# Designing a minibinder against a DUF3883 domain-containing protein

How does a small helical protein hold on to a surface that is part oil and part charge? This site on a DUF3883 domain-containing protein posed that problem, with aromatic and aliphatic side chains on a helix lying beside strands and loops that carry lysine and arginine. Covering nonpolar groups generally pays, but burying a polar group without giving it a partner has a cost.

The target sequence: MIESKAIEFVAKYYQNLGYSVIDRQKDNVGYDLLVENSIEKLHIEVKGTSGPDRRFFLSRNERRKSEEIPEWRLALVSSALSKPRMKIYTASEMERAFSFDAKCWECTENNQDTSL

The starting 92-residue binder: SRKELLKELLLRFMDAVDEIMEGLEGEDEDVLEAAAQVYRQVAEEFMKLPGLSPAKSEKLKAIMPRFKNTGADLSEETRKKFEKEFDEVLDQ

In silico complex, binder last:
Amino acid sequence: MIESKAIEFVAKYYQNLGYSVIDRQKDNVGYDLLVENSIEKLHIEVKGTSGPDRRFFLSRNERRKSEEIPEWRLALVSSALSKPRMKIYTASEMERAFSFDAKCWECTENNQDTSL
Amino acid sequence: SRKELLKELLLRFMDAVDEIMEGLEGEDEDVLEAAAQVYRQVAEEFMKLPGLSPAKSEKLKAIMPRFKNTGADLSEETRKKFEKEFDEVLDQ
Repeated sequence: MIESKAIEFVAKYYQNLGYSVIDRQKDNVGYDLLVENSIEKLHIEVKGTSGPDRRFFLSRNERRKSEEIPEWRLALVSSALSKPRMKIYTASEMERAFSFDAKCWECTENNQDTSL
Repeated sequence: SRKELLKELLLRFMDAVDEIMEGLEGEDEDVLEAAAQVYRQVAEEFMKLPGLSPAKSEKLKAIMPRFKNTGADLSEETRKKFEKEFDEVLDQ
């Protein structure tokens, strides 16, 4: 619900600014919306929060995409279910604006090991 | 003057973006449509500015989308920064 509301907000924002907007959530491409006008084509990752705090989880794949694609943007929608406020970041702006705190590990058994 | 016209267009652009946000927040389709129309008019007026070289026109068009990307964070410092960018292009 929060995420879908946030995506709807961001999509309407760009539509009203004259961008074409394509929902890519189901296409497994590492971002949520493709937005394009005559000048630029952006890959928008949308994050939503219920409260006013700008805090979110970013997957390893999403962060990697932010590093690889200059047209990548984070659209963060705070208070998404009440009085939404949006801020959009480039990857470099995101890296400067947020503290990144690791929350999980991917654990893989060693290659030469006992499973053989 | 051209500089004064562009500053007025920038202010109208800022107002239209703010109204788009208000229309979205309030789910007010009439406000949203009116604001989007003003925004499109400002964009068209940029395209018709007399005496602009093609290079300046392209730079001004590039600034407008970047300004939209900071619309939710409308601090006075951010607005003045974009006004400086516009002035810098115009003074070339």

Every structure and outcome here came from computational prediction, and none was measured. Each round made substitutions in the best binder so far, the working design, and was compared with it.

## Round 1: L24I/A72V

Due to L24I/A72V, the predicted interaction was undermined. The pair put beta-branched side chains into the binder's first helix and one of its loops. Neither this variant nor the starting design could be placed reliably on the target, so contacts offered no explanation.

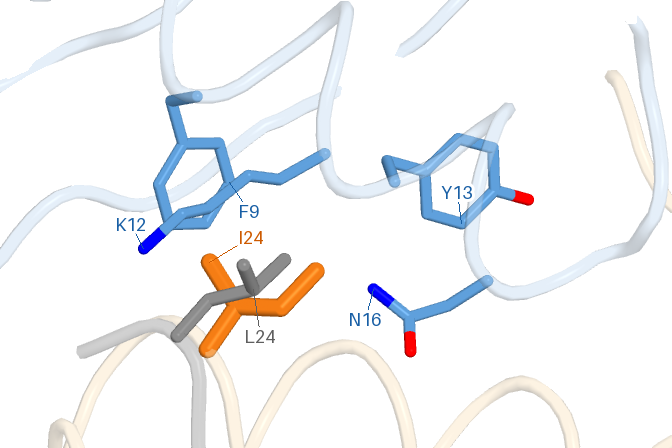
L24I near target Phe9, Lys12, Tyr13 and Asn16, with the old side chain gray, the new one orange and target residues blue. Dashes in these pictures mark polar contacts in a single prediction; the text follows the consensus of the predictions, so the two can differ.

## Round 2: I20F/A72K

For I20F/A72K, predicted binding was lower. The binder gained an aromatic ring in its first helix and a positive charge in the loop, but still had no dependable binding position.

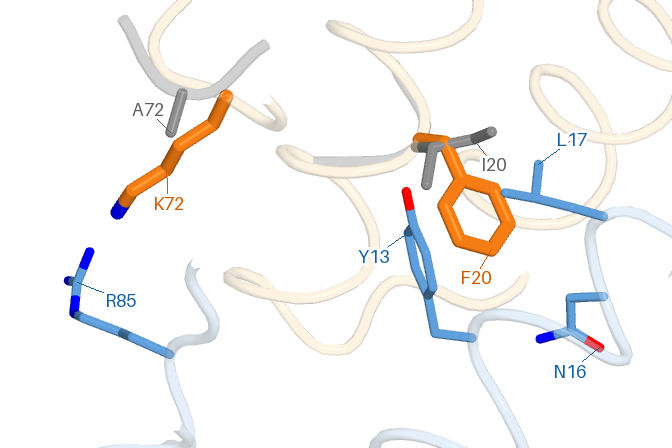
I20F/A72K near target Tyr13, Asn16, Leu17 and Arg85, with the old binder superimposed on the new pose.

## Round 3: Y39M/A72Q

Y39M/A72Q was predicted to leave the binder holding less tightly. A flexible methionine replaced a ring in the second helix, and the loop received an amide. The placement remained too uncertain to suggest a cause.

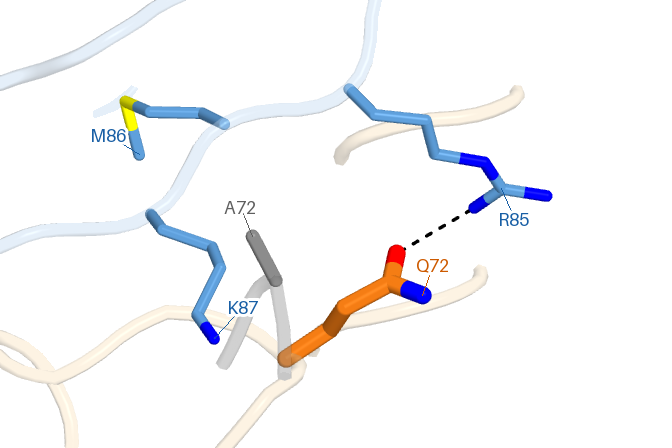
A72Q beside target Arg85, Met86 and Lys87.

## Round 4: E27T/K68I

With E27T/K68I, the modelled interaction was weakened. The substitutions removed a negative charge from a binder loop and a positive one from the third helix. Again there were no trustworthy contacts, and the starting sequence remained the working design.

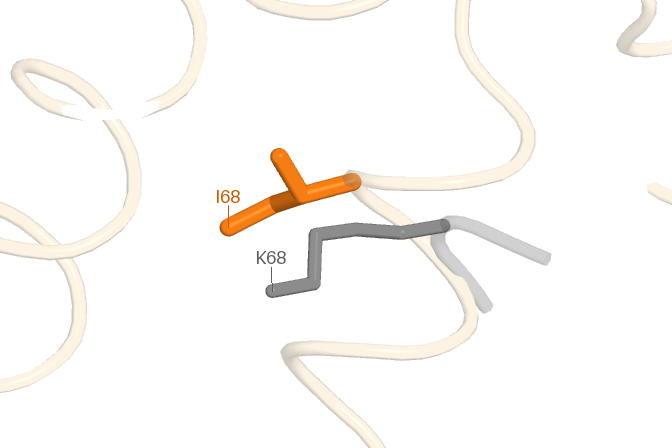
K68I, with the old binder superimposed on the new pose and no target residue near enough to draw.

## Round 5: G26D/A72T

For G26D/A72T, predicted binding was far higher, and the binder now took up a defined position. Asp26, in its first helix, only grazed target Lys83. In the loop, Thr72 rested against target Arg85 and hydrogen-bonded to it through its own backbone. It also engaged the backbone of target Met86 with both its main chain and its side chain.

Threonine resembles the valine tried earlier but carries a hydroxyl, which plausibly suited the edge of a target strand. Neither substitution was tested alone, however, so the credit belonged to the pair. Both were carried forward.

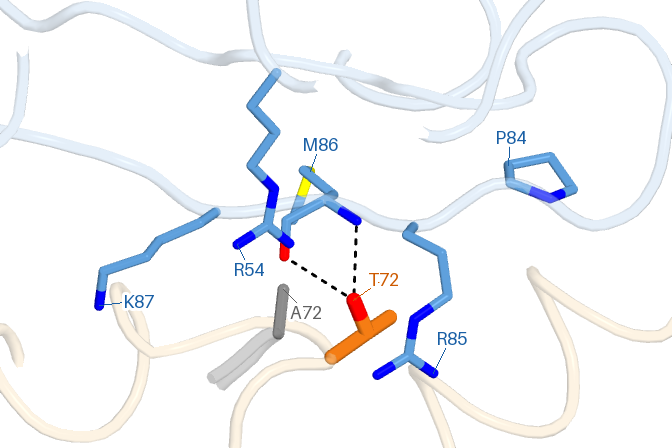
A72T among target Arg54, Pro84, Arg85, Met86 and Lys87.

## Round 6: E25Y/L32M/K68Q/D73N

E25Y/L32M/K68Q/D73N was expected to leave the binder holding far less tightly, and its position became uncertain again. Binder Glu25 and Asp73 had formed salt bridges with target Arg85 and Arg54, respectively. Binder Leu32 had touched target Asn16, while binder Lys68 had hydrogen-bonded to target Tyr13 and Tyr19. Removing two acids beside a basic patch may have hurt, but the four effects could not be separated.

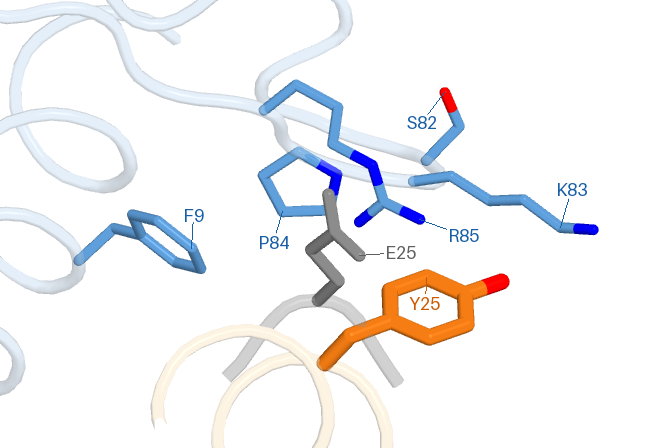
E25Y near target Phe9, Lys83, Pro84 and Arg85.

## Round 7: D73L

Due to D73L, the predicted interaction was severely undermined, leaving no reliable placement. The binder's loop aspartate had paired with target Arg54 and lain against target Lys87. Leucine has a similar branching pattern but no charge, which suggested that these basic neighbours favored a carboxylate.

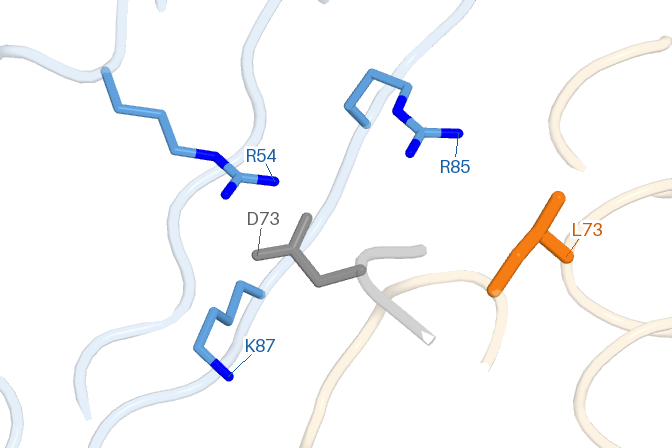
D73L near target Arg54, Arg85 and Lys87, with the variant superimposed on the earlier pose.

## Round 8: L32E

For L32E, computed binding was far lower. Leu32, in the binder's second helix, had leaned on target Asn16, whereas the glutamate variant had no settled position. A charge may have been costly where a nonpolar side chain had fitted against the target helix.

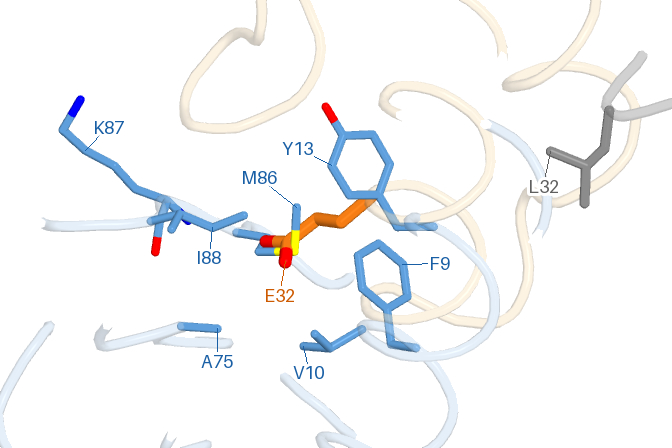
L32E superimposed on the earlier pose, with target residues including Phe9, Tyr13, Met86 and Ile88.

## Round 9: E29H

E29H was predicted to leave the binder attached far less tightly. Glu29, in the second helix, had formed a salt bridge with target Lys12, and with histidine the complex was no longer well defined. The missing charge was one possible cause, though the contacts could not establish it. The round 5 sequence remained the working design.

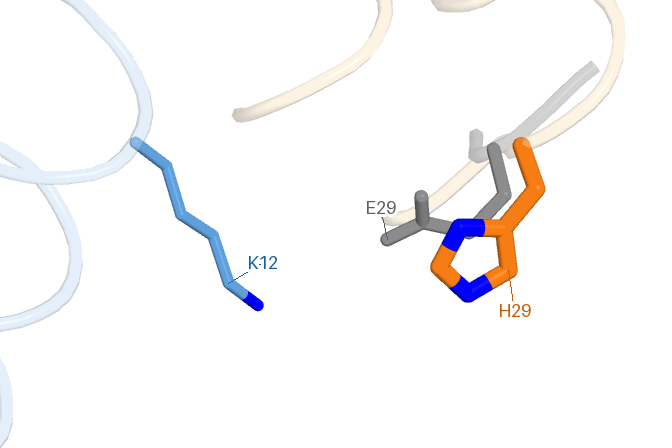
E29H beside target Lys12.

## Round 10: K68I

Due to K68I, the predicted interaction was reinforced. This third-helix position kept its backbone hydrogen bond to target Tyr13, while exchanging a hydrogen bond to target Tyr19 for packing against Tyr13, Leu17 and Tyr19. That largely nonpolar cluster apparently suited a branched hydrocarbon better than a charged amine.

Elsewhere, binder Val17 and Ile20 reached target Leu17, and binder Pro65 met target Ile39. Binder Ile20 left target Tyr13, and binder Met21 left target Phe9 and Met86. K68I was kept. It had been part of a setback in round 4, but with a different companion and background.

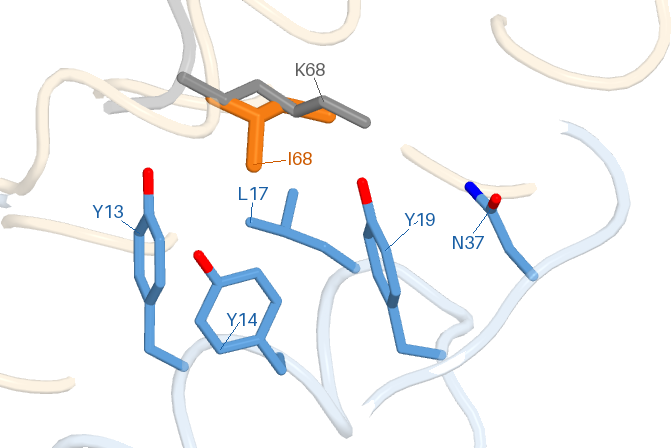
K68I among target Tyr13, Tyr14, Leu17 and Tyr19.

## Round 11: Y39H

For Y39H, modelled binding was lower. In the binder's second helix, histidine preserved the contact with target Leu17 and added a hydrogen bond to its backbone, but binder Asp73 lost its packing against target Arg85 and Lys87. The new bond seemingly did not compensate for the smaller ring or those distant losses.

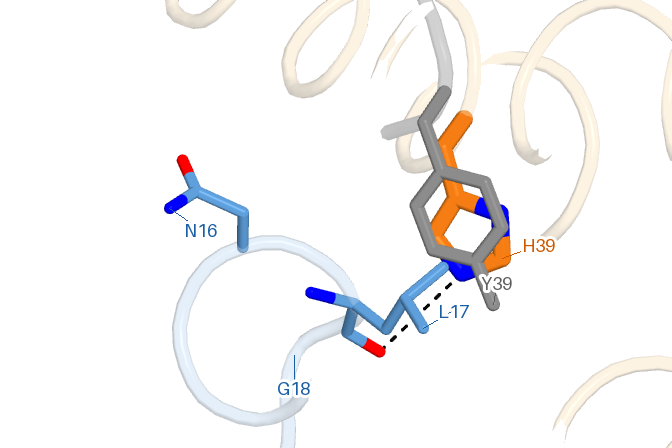
Y39H beside target Asn16, Leu17 and Gly18.

## Round 12: D73E

D73E was expected to leave the binder holding less tightly. Glutamate retained the salt bridge to target Arg54, the contact with Arg85 and the backbone hydrogen bond with Met86, but no longer nestled against Arg54 or Lys87. Charge alone therefore seemed insufficient, with the shorter acid fitting better.

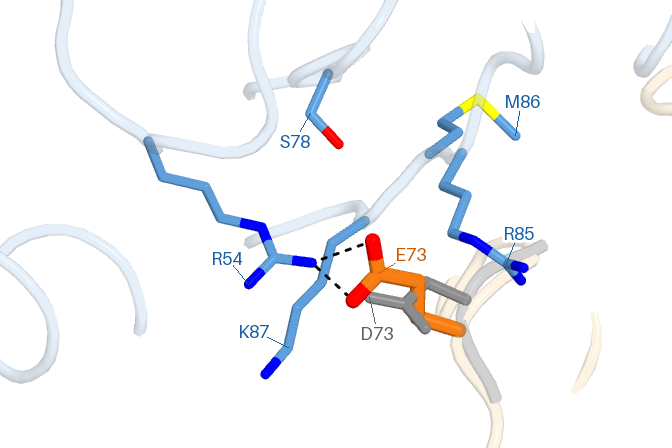
D73E among target Arg54, Arg85, Met86 and Lys87.

## Round 13: M14Q/D73E

With M14Q/D73E, the computed interaction was greatly weakened, and the binder could not be placed with confidence. Since D73E alone had cost less, M14Q appeared to add damage. Binder Met14 had made no consistent contact with the target, so an effect on the first helix's packing within the binder was only a conjecture.

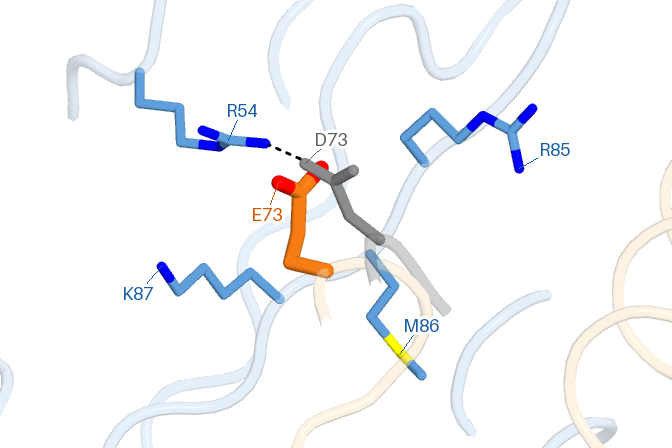
D73E near target Arg54, Arg85, Met86 and Lys87.

## Round 14: I68L

For I68L, predicted binding was far lower. Leucine kept the backbone hydrogen bond to target Tyr13 and the contact with Leu17, but lost the packing against target Tyr13 and Tyr19. Binder Ile20, Pro65 and Asp73 also lost contacts with target Leu17, Ile39 and Arg85, respectively. Because leucine and isoleucine are isomers, the result pointed to shape as well as hydrophobicity.

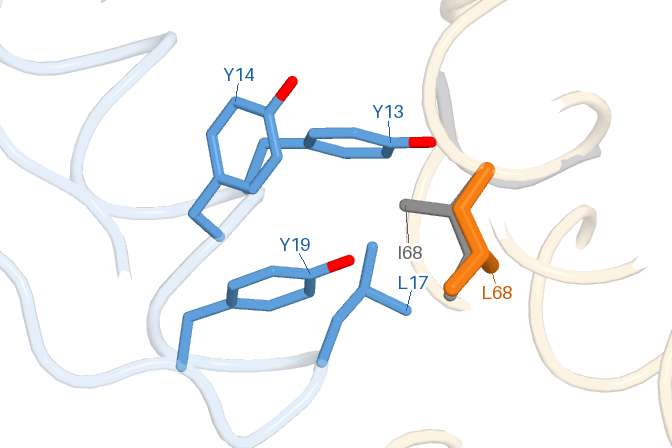
I68L among target Tyr13, Tyr14, Leu17 and Tyr19.

## Round 15: E25Q/P65F

E25Q/P65F was predicted to leave the binder holding about as tightly. In the first helix, Gln25 gave up the salt bridge to target Arg85, stayed against Lys83, reached Phe9 and hydrogen-bonded to the Pro84 backbone. In the third helix, Phe65 touched target Tyr19 as well as Ile39.

Other contacts shifted, including the loss of the bridge from binder Glu29 to target Lys12. Gains and losses may have cancelled, and the pair was not adopted.

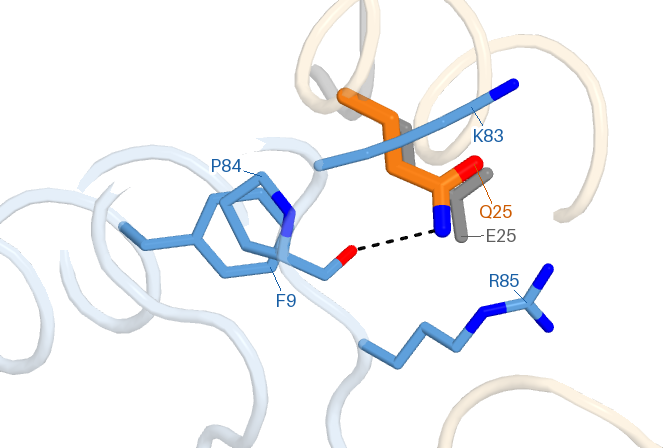
E25Q near target Phe9, Lys83, Pro84 and Arg85.

## Round 16: Y39I

Due to Y39I, the modelled interaction was undermined. Isoleucine touched target Leu17 just as tyrosine had, so the contacts did not explain the decline. Together with Y39H, it suggested a preference for tyrosine's larger ring.

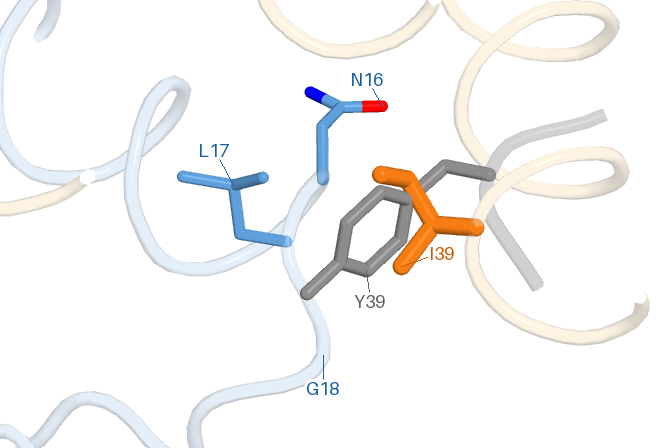
Y39I beside target Asn16, Leu17 and Gly18.

## Round 17: I20V/M21G/E25T/P65A

For I20V/M21G/E25T/P65A, predicted binding was higher. All four binder residues became smaller. Val20 stayed against target Asn16 and Leu17, while Gly21 gave up methionine's contact with target Tyr13. Ala65 merely brushed target Glu40, where proline had met target Ile39. Thr25 lost the bridge to target Arg85 but lay against target Lys83 and Pro84, hydrogen-bonding to the latter's backbone.

Binder Tyr39 gained a hydrogen bond to the backbone of target Leu17. Binder Glu29 lost its bridge to target Lys12, so that bridge alone was unlikely to explain round 9. Smaller residues may have let the helices settle better, though no single substitution could be credited. All four were kept.

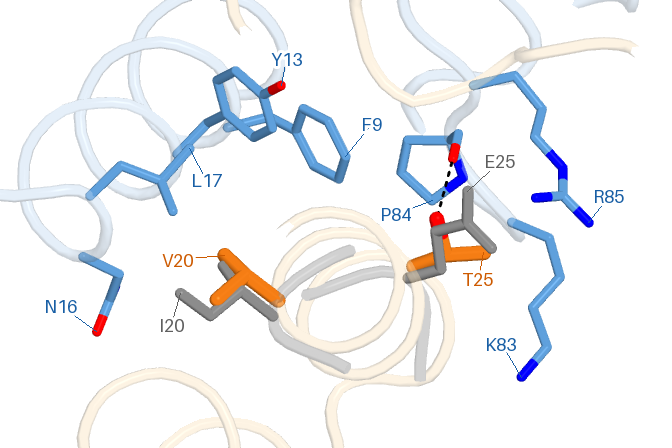
E25T and I20V with target Phe9, Tyr13, Asn16, Leu17, Lys83, Pro84 and Arg85.

## Round 18: V17M/L32H

V17M/L32H was expected to leave the binder holding far less tightly. Met17, in its first helix, reached target Tyr13 in addition to Leu17, but binder His32 only skimmed target Lys12 and Asn16, replacing leucine's packing against Asn16.

Binder Asp26 lost a salt bridge to target Lys83, binder Tyr39 its hydrogen bond to target Leu17, and binder Thr72 its packing against target Met86. The outcome echoed L32E, although either substitution could have been responsible.

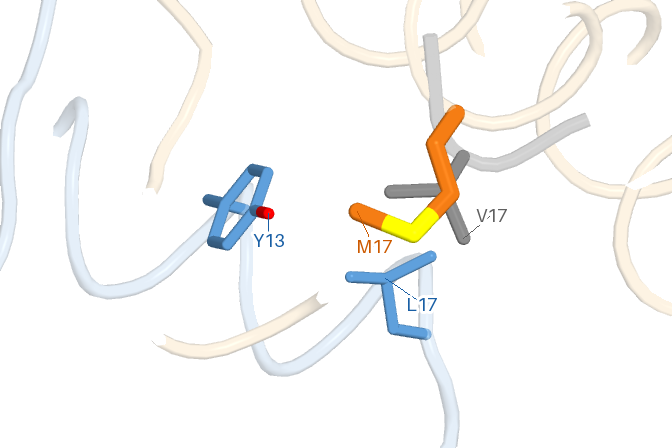
V17M beside target Tyr13 and Leu17.

## The resulting design

The best design came from round 17 and carried I20V/M21G/E25T/G26D/P65A/K68I/A72T. It was predicted to bind far better than the start, through a confidently modelled interface.

Its sequence: SRKELLKELLLRFMDAVDEVGEGLTDEDEDVLEAAAQVYRQVAEEFMKLPGLSPAKSEKLKAIMARFINTGTDLSEETRKKFEKEFDEVLDQ

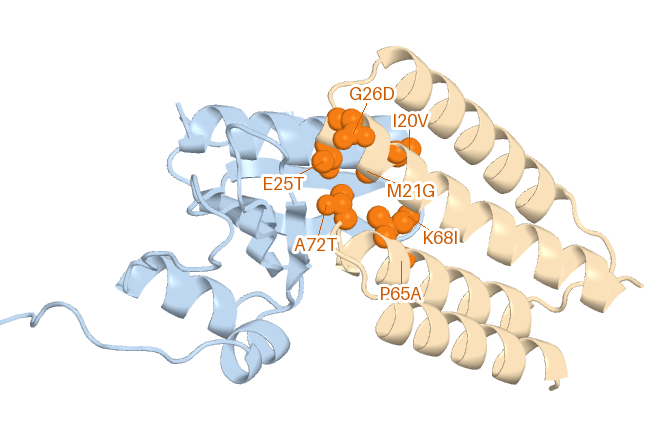
The whole final complex, with the target pale blue, the binder pale orange and side chains that differ from the start as orange spheres.

## What this target wanted

Along the target's strand, the predictions favored backbone pairing, from binder Thr70 to target Ile88 and from binder Thr72 and Asp73 to target Met86. They favored a short acid at binder position 73, facing target Arg54. The largest gain came jointly from a small hydroxyl side chain at 72 and an acid at 26, near target Lys83.

Against the target's helix, they favored isoleucine at binder position 68, fitted to target Tyr13, Leu17 and nearby Tyr19, along with tyrosine at 39 and leucine at 32. Binder Val17, Val20, Leu24 and Ala36 completed this nonpolar face, while binder Thr25 and Asn69 supplied further hydrogen bonds.

The predictions argued against lengthening binder Asp73 or making it nonpolar, moving the branch of Ile68, shrinking Tyr39 or putting an acid at 32. They also favored retaining Met14 and Glu29, for reasons the contacts left unclear. Overall, they seemed to reward a precise fit more than added bulk or an extra hydrogen bond.